Q: A methionine sits on a strand of the target, a BIG2 domain-containing protein from a Gemmatimonadota bacterium, with a nanobody's CDR3 loop gathered around it.

The target sequence is: MMIPVAMSISISPAELSFTAIGQTASVVATVKDQNGAPMAAMIEWMTTDDSVVSISSEGPVSSITVTSVGTGTATIVASSYPVAVSAAVTVVQDSGATP

The starting nanobody is: QVQLQESGGGLVQAGGSLRLSCAASGGTVTLYSMAWFRQAPGKAREFAAGIDLEDGSTDYEDSVKGRFTISRDNAKNTMYLQMNSLKPEDTAVYYCAATTLKFKGRPLKHFPYDYWGKGTQVTVSS

Predicted structure:
């Protein structure tokens, strides 16, 4: 029996652009094995800056909710050793925009 | 893209010393931090030591504190682990790890490192 081995991880979406504080989006990560097939894996999550963007869970889960908290940029990382992938987050507060 | 190459492992008697090196190459990205993890047979991989390549600050697992010293070269592309007073329980494969990202408010041991070396064996005999 061939045991699945984590060979890659993908994240969708890989870019998030928020135009106000308090907006949300879902982000999903998928681990694929040596045959390119999706596999079960424990996925951990972390934001580089939780004053810009917060996440609903650090894992182990395959899907999280991302919430804009403050203006700036941050990166969200999904990891399942030895693979990791990132999503870029930009939060602006448009002049005249109401959350 | 970034490649990490460990060296300096080997067999040493308890009480002895080894110096591990990890060279980073192959990319144009600037690394933020590097770390050493270790995995003993049948055990989970665990953090041993980490360093912030910008300011030189360090973090250590309690069991190695005072015996291991992590450092970096001036070019910030090579990291070292000086291991003194080695014990049989230090026997493990030692992996170099790196990231280009700072995780504000988090200790280096909790960073999700995304570049990994293939490891170097350290064996400490009694």
């Amino acid at each position: 029996m061939m045991i699945p081995v984590a060979m890659s991880i993908s994240i969708s979406p890989a870019e998030l652009s928020f135009t106000a504080i308090g907006q949300t989006a879902s982000v999903v990560a998928t681990v694929k094995d040596q045959n390119g097939a999706p596999m079960a894996a424990m996925i951990e999550w972390m934001t580089t800056d939780d004053s810009v963007v917060s996440i609903s869970s650090e894992g182990p889960v395959s899907s999280i909710t991302v919430t804009s908290v403050g203006t700036g940029t941050a990166t969200i990382v999904a990891s399942s050793y030895p693979v990791a992938v990132s999503a870029a987050v930009t939060v602006v507060q448009d002049s005249g925009a109401t959350p | 893209q970034v490649q990490l190459q460990e060296s300096g492992g080997g067999l040493v008697q308890a009480g002895g010393s080894l110096r591990l090196s990890c060279a980073a190459s192959g990319g144009t990205v600037t690394l933020y931090s590097m770390a050493w993890f270790r995995q003993a047979p049948g055990k989970a991989r665990e953090f041993a030591a980490g360093i912030d390549l910008e300011d030189g600050s360090t973090d250590y697992e309690d069991s190695v504190k005072g015996r291991f010293t992590i450092s970096r070269d001036n070019a910030k592309n090579t990291m070292y682990l000086q291991m003194n007073s080695l014990k049989p329980e230090d026997t493990a494969v030692y992996y170099c790890a790196a990231t280009t990202l700072k995780f504000k408010g988090r200790p280096l041991k909790h960073f999700p490192y995304d570049y990994w070396g293939k490891g170097t064996q350290v064996t400490v005999s009694s």

How do they meet?

A: Every structure and outcome here is a computed prediction rather than a measurement. Numbering runs sequentially along each chain, not by an antibody scheme.

That methionine is the target's Met46, and the binder's Phe103, Arg106 and Pro112 lie against it. Also in CDR3, Leu101 and Lys104 meet the target around Thr48. From the binder's framework, Arg45 rests on the target's Tyr81, and Trp116 on its Tyr81 and Pro82.

Q: Is the binder swap Asp114→Ile bad news for binding?

A: Yes, it is predicted to be far worse than the start, which remains the running best. Asp114, in CDR3, only grazes the target's Ala84, whereas isoleucine packs against it. The closer contact doesn't explain the loss, though a bulky, branched side chain may fit poorly here.

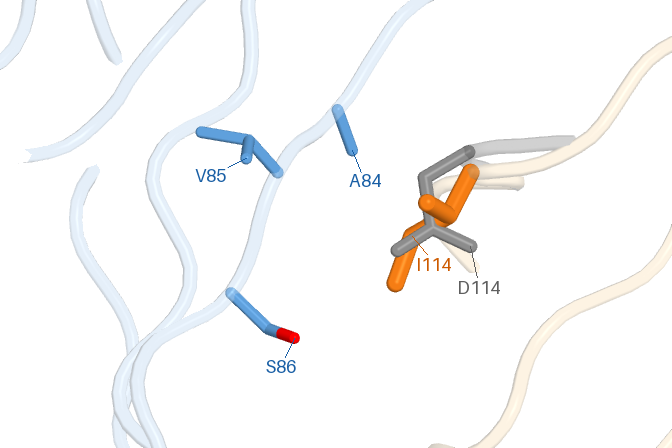
Asp114→Ile, with the old side chain in gray laid onto the new pose, the new one in orange, and the target's Ala84, Val85 and Ser86 in blue. Dashes in these pictures mark polar contacts in a single prediction; the text follows the consensus of the predictions, so the two can differ.

Q: Is Arg106→Val a favourable change?

A: No, the prediction is strongly unfavourable. Arginine lies against the target's Met46 and forms a salt bridge with its Glu58. Valine is short and uncharged, so it cannot supply that bridge, and the binder has no reliable placement.

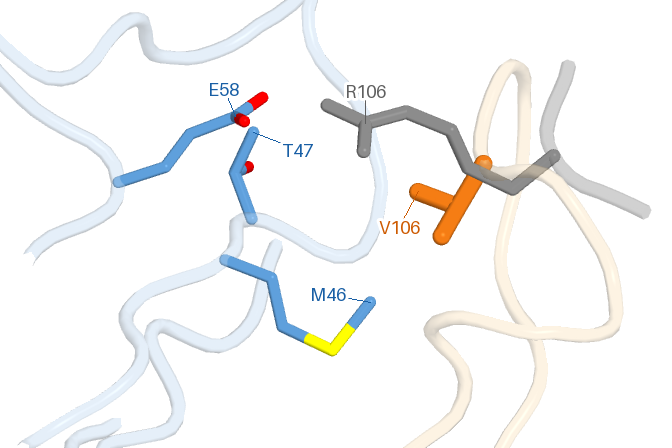
Arg106→Val beside the target's Met46, Thr47 and Glu58.

Q: Does the Arg106→Gly design outperform the running best?

A: No, it is expected to underperform badly, and its pose is uncertain. Glycine leaves no side chain to cover the target's Met46 or pair with Glu58, and it may also loosen the loop.

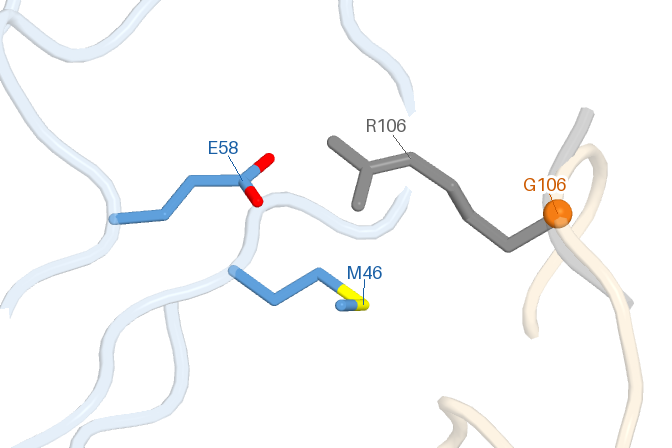
Arg106→Gly laid onto the earlier pose, with the target's Met46 and Glu58.

Q: Which way does binding move with Leu101→Thr + Pro112→His?

A: Sharply downward in the prediction, with no dependable pose. Leu101 normally rests on the target's Thr48 and Thr75, and Pro112 on its Met46 and Val77. Threonine shortens one side chain while histidine enlarges the other, and either could be responsible.

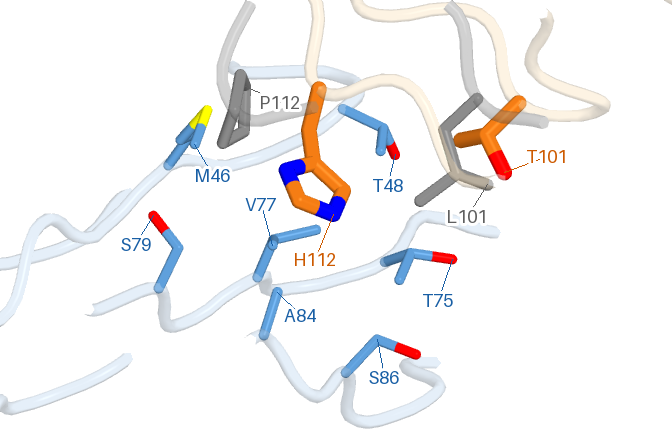
Leu101→Thr + Pro112→His among the target's Met46, Thr48, Thr75 and Val77.

Q: What would you anticipate from Arg106→Ser?

A: A steep decline in predicted binding, with the pose unresolved. Serine can form hydrogen bonds, but polarity alone seems no substitute for arginine's reach across the target's Met46 and its charge beside Glu58.

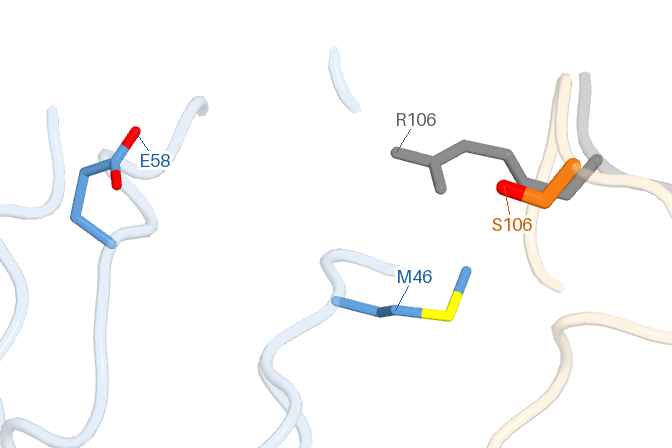
Arg106→Ser near the target's Met46 and Glu58.

Q: Is Phe103→Asn bad news for the binder?

A: Yes, very bad news for modelled binding. The phenyl ring sits centrally, over the target's Met46, Thr47, Thr48 and Val77. Small, polar asparagine probably cannot cover that patch, and no convincing complex emerges.

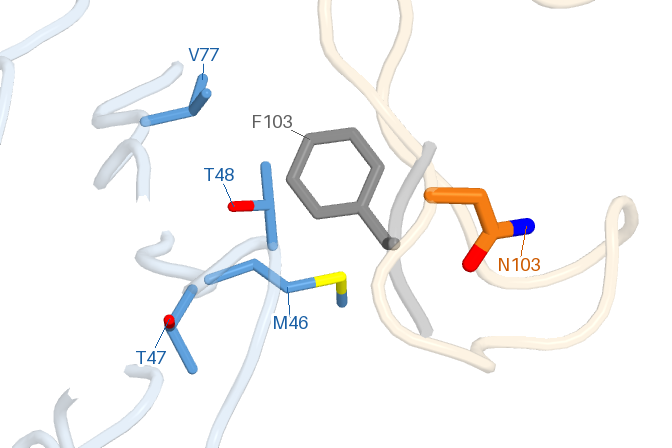
Phe103→Asn laid onto the earlier pose, with the target's Met46, Thr47, Thr48 and Val77.

Q: Does Leu101→Met count as favourable?

A: No, it is computed to be highly unfavourable, and the binder's placement becomes doubtful. Methionine is still hydrophobic, but unbranched and more flexible. That suggests leucine's shape matters to its fit against the target's Thr48 and Thr75.

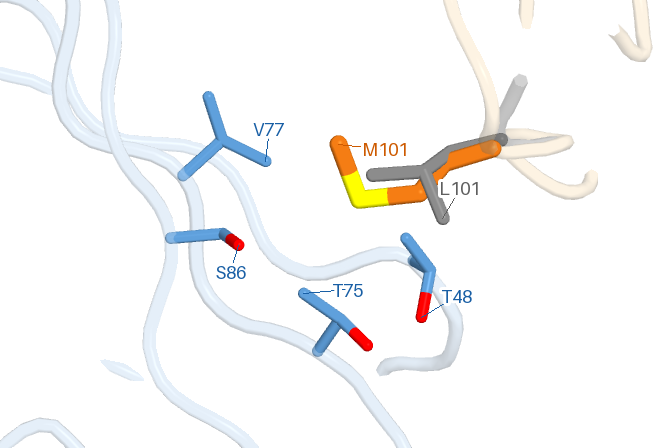
Leu101→Met beside the target's Thr48, Thr75, Val77 and Ser86.

Q: Does Phe103→Leu + Pro112→Lys beat the running best?

A: No, it is predicted to fall far behind, without a settled pose. Both original residues contact the target's Met46 and Val77. Leucine gives up the ring's broad face and lysine brings charge to a nonpolar patch, but their effects cannot be separated.

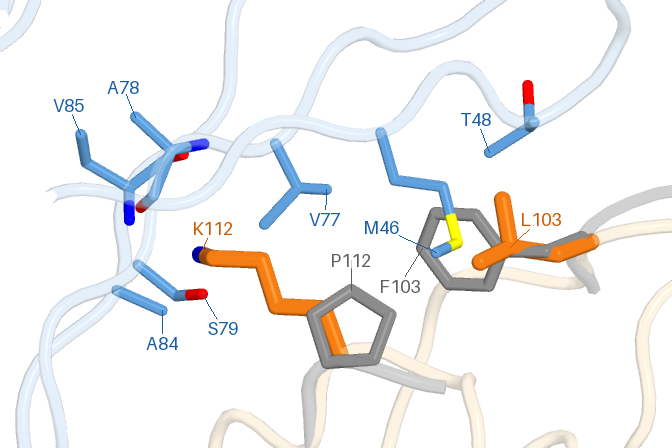
Phe103→Leu + Pro112→Lys laid onto the earlier pose, near the target's Met46, Thr48, Val77 and Ser79.

Q: In which direction, if any, does Leu101→Gln shift binding?

A: Far downward, by the prediction. Glutamine puts a polar amide where leucine packs against the target's Thr48 and Thr75. Threonines carry methyl groups as well as hydroxyls, so these may be serving as a nonpolar surface. The new pose is too uncertain to interpret.

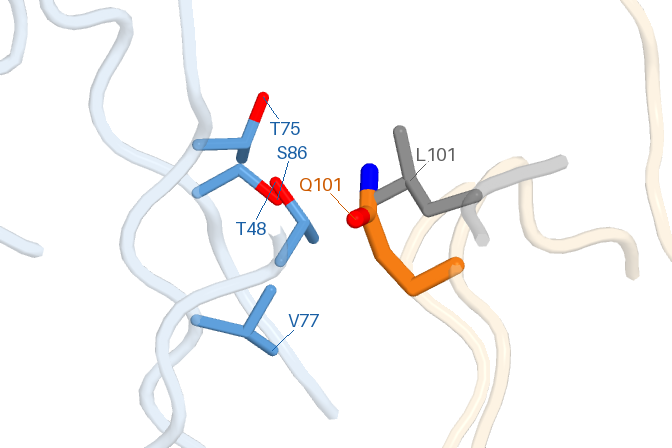
Leu101→Gln with the target's Thr48, Thr75, Val77 and Ser86.

Q: What outcome do you expect from Thr100→Glu?

A: An improvement in predicted binding, so this design becomes the running best and Glu100 is carried forward. Neither residue at this CDR3 position keeps a steady contact with the target, so the contacts don't explain the gain. An effect on the loop's shape or charge is possible.

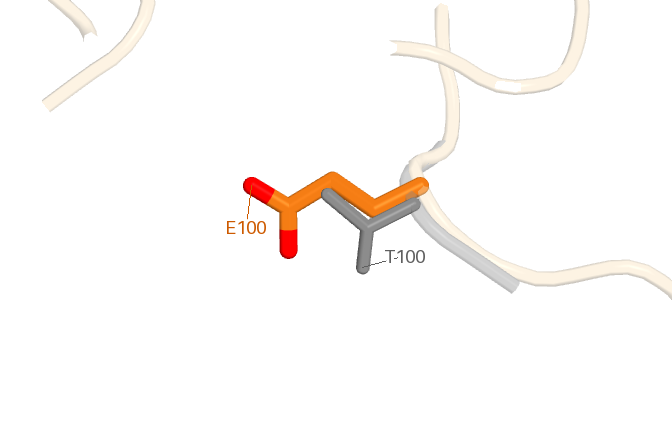
Thr100→Glu, with no target residue close enough to be drawn.

Q: On that background, is Leu101→Pro + Lys104→Asn bad news?

A: Yes, modelled binding is far worse, with no trustworthy pose. Lys104 makes a backbone-to-backbone hydrogen bond with the target's Thr48, and both packs against and forms a salt bridge with its Asp49. Asparagine loses the charge, while proline replaces leucine's packing on the target threonines and constrains the backbone. Either swap could do the damage.

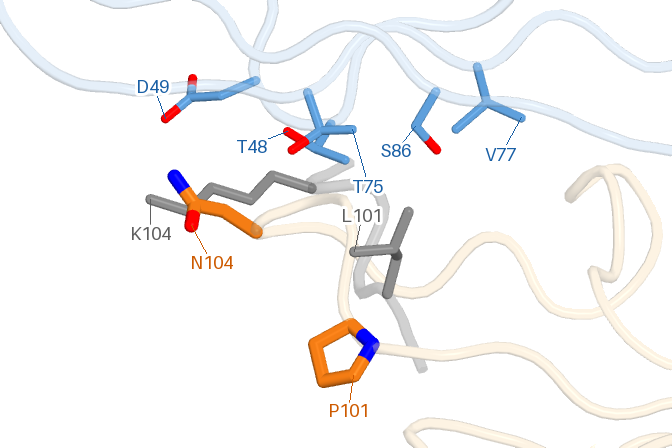
Leu101→Pro + Lys104→Asn laid onto the earlier pose, with the target's Thr48, Asp49 and Thr75.

Q: Is Phe103→Gln favourable for binding?

A: No, it is expected to be very unfavourable, and the binder finds no clear position. Glutamine is longer than asparagine, but still lacks the flat, nonpolar face that seems to suit the target's Met46 and Val77.

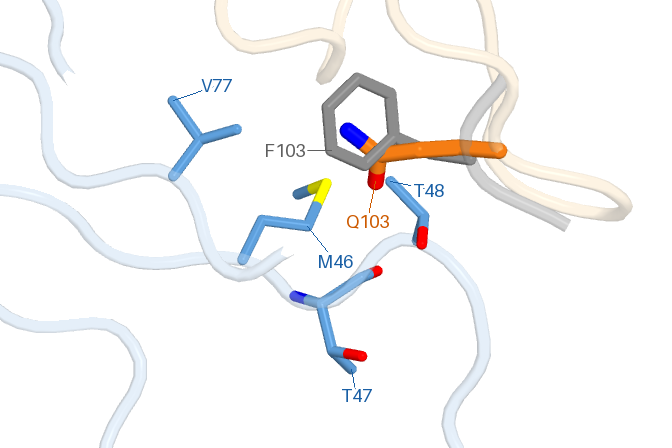
Phe103→Gln laid onto the earlier pose, with the target's Met46, Thr47, Thr48 and Val77.

Q: Does Phe103→Tyr outperform the running best?

A: No, it underperforms by a wide predicted margin. Tyrosine keeps the ring that covers the target's Met46 and Val77, adding only a hydroxyl. That group may lack room or a hydrogen-bond partner, though the pose is too unsure to tell.

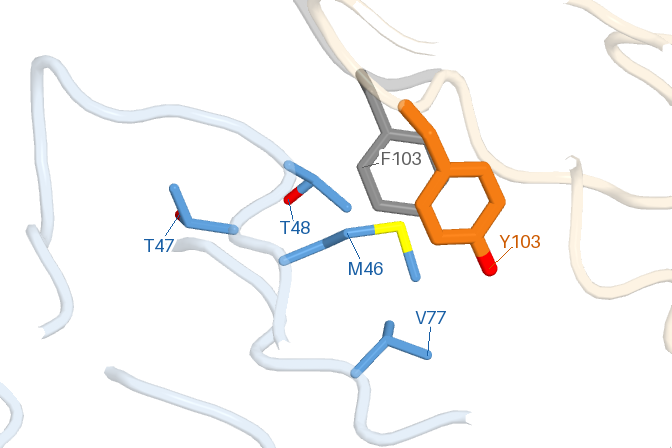
Phe103→Tyr beside the target's Met46, Thr47, Thr48 and Val77.

Q: Which way does Leu101→Ser + Lys102→His take binding?

A: Steeply downward, as computed, leaving no reliable pose. Serine offers little of leucine's surface to the target's Thr48 and Thr75, while the binder's Lys102 only brushes Thr48 to begin with. The other Leu101 designs make serine a suspect, but this pair doesn't isolate it.

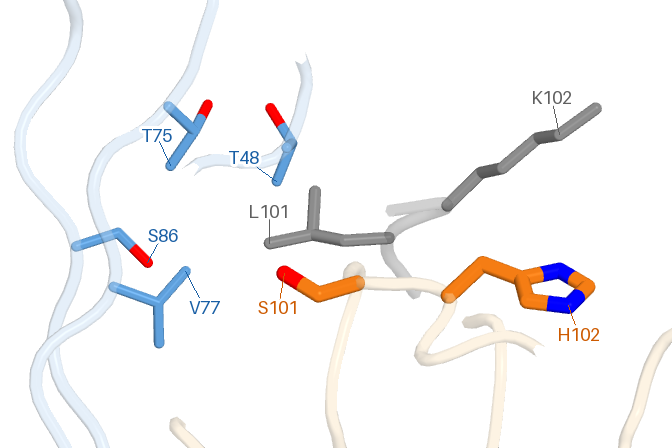
Leu101→Ser + Lys102→His near the target's Thr48, Thr75, Val77 and Ser86.

Q: What would you anticipate from Lys102→Arg?

A: Essentially no change in predicted binding, so the running best keeps lysine. Both side chains are long and positive, and both just skim the target's Thr48, which fits a peripheral role.

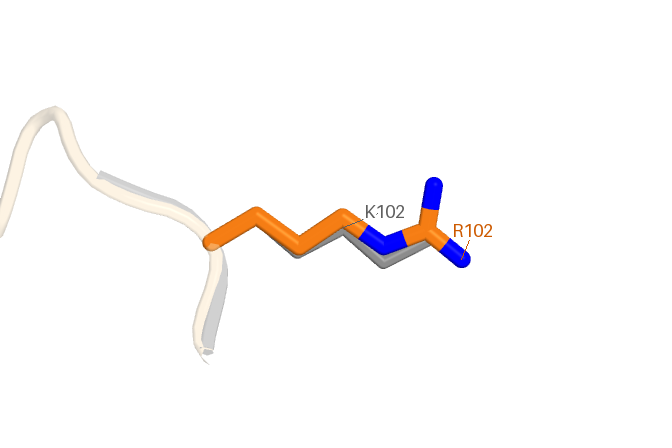
Lys102→Arg, with no target residue near enough to be drawn.

Q: Is Pro112→Ala + Asp114→Ala bad news for binding?

A: No, it is good news: predicted binding improves, and both alanines join Glu100 in the running best. Ala112 keeps proline's packing on the target's Met46 and Val77, and Ala114, like the aspartate, only grazes its Pro82 and Ala84. These unchanged contacts don't explain the gain. A freer backbone or the removed charge might help, but neither swap can be credited alone.

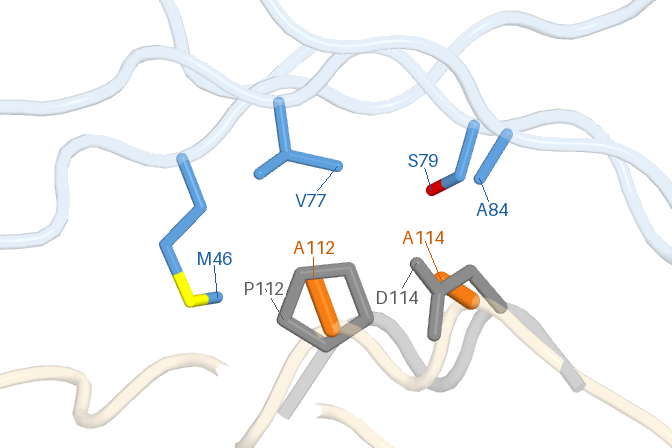
Pro112→Ala + Asp114→Ala with the target's Met46, Val77, Ser79 and Ala84.

Q: Is Leu101→Asn a favourable change to that design?

A: No, the prediction is much worse, and the pose is in doubt. Asparagine branches like leucine but is polar, so shape alone appears insufficient against the target's Thr48 and Thr75.

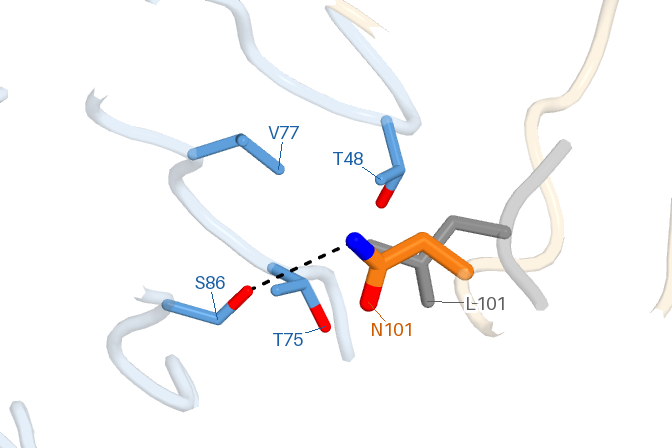
Leu101→Asn beside the target's Thr48, Thr75, Val77 and Ser86.

Q: Does Arg106→Leu do better than the running best?

A: No, it is modelled to do far worse, with no firm placement. Leucine could in principle pack against the target's Met46, but it cannot pair with Glu58. This again points to arginine's charge and length.

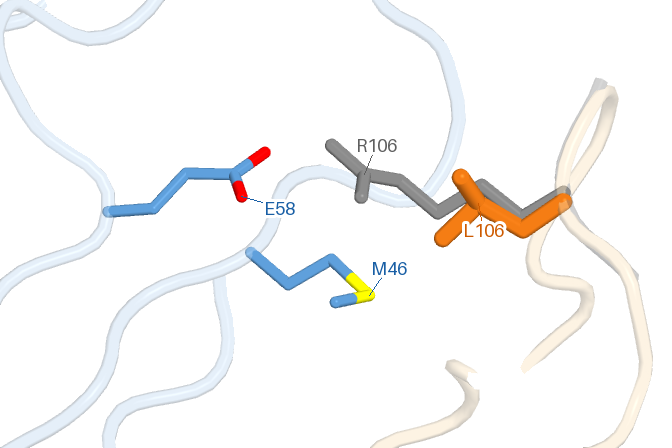
Arg106→Leu laid onto the earlier pose, with the target's Met46 and Glu58.

Q: In which direction does Lys104→Gly move binding?

A: Far downward in the prediction, and the binder adopts a different pose. The packing and salt bridge with the target's Asp49 disappear, and Gly104 makes its backbone hydrogen bond to the target's Ala84 instead of Thr48. The lysine side chain may therefore help hold the loop in register.

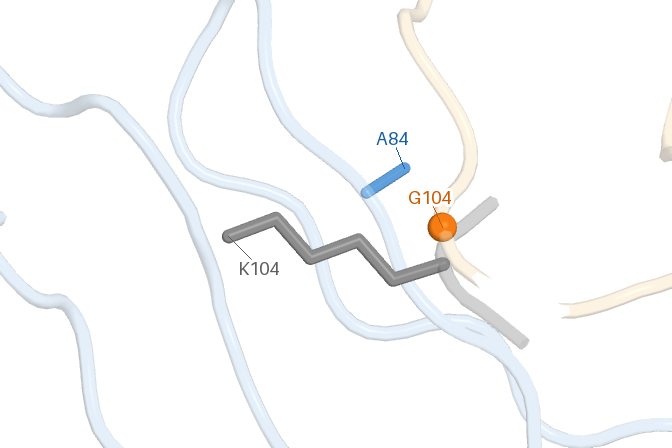
Lys104→Gly, with the old binder laid onto the new pose beside the target's Ala84.

Q: Which design is best overall?

A: The one carrying Thr100→Glu + Pro112→Ala + Asp114→Ala. It is predicted to bind far better than the start, and its interface is modelled with confidence.

Its sequence is: QVQLQESGGGLVQAGGSLRLSCAASGGTVTLYSMAWFRQAPGKAREFAAGIDLEDGSTDYEDSVKGRFTISRDNAKNTMYLQMNSLKPEDTAVYYCAATELKFKGRPLKHFAYAYWGKGTQVTVSS

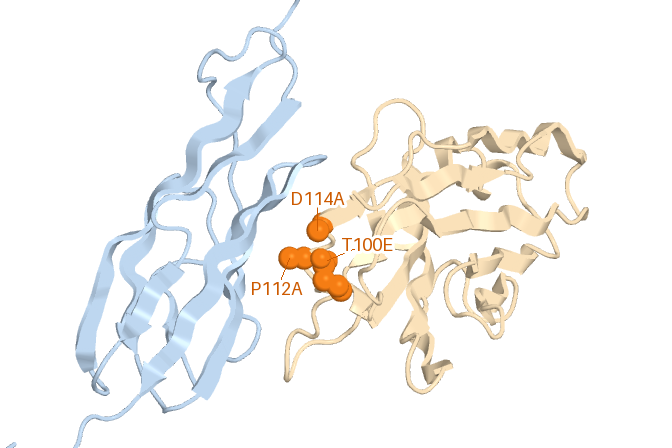
The whole final complex, with the target pale blue, the binder pale orange and the side chains that differ from the start as orange spheres.

Q: What does this target want from a binder?

A: The predictions favour a closely fitted nonpolar centre flanked by salt bridges. In the centre, the binder's Phe103 lays a plain aromatic ring over the target's Met46, Thr47, Thr48 and Val77, and Leu101 sets a branched hydrophobic side chain on its Thr48 and Thr75. Long, positive side chains suit the flanks: Lys104 for the target's Asp49, with a backbone bond to Thr48, and Arg106 for its Glu58 and Met46. The framework's Arg45 and Trp116 cover the target's Tyr81, though no swap tests them.

Around that core, the predictions favour glutamate at binder position 100 and alanines together at 112 and 114. They argue against isoleucine at 114, against removing the charge at 104 or 106, and against replacing Leu101 or Phe103, even with relatives as close as methionine and tyrosine.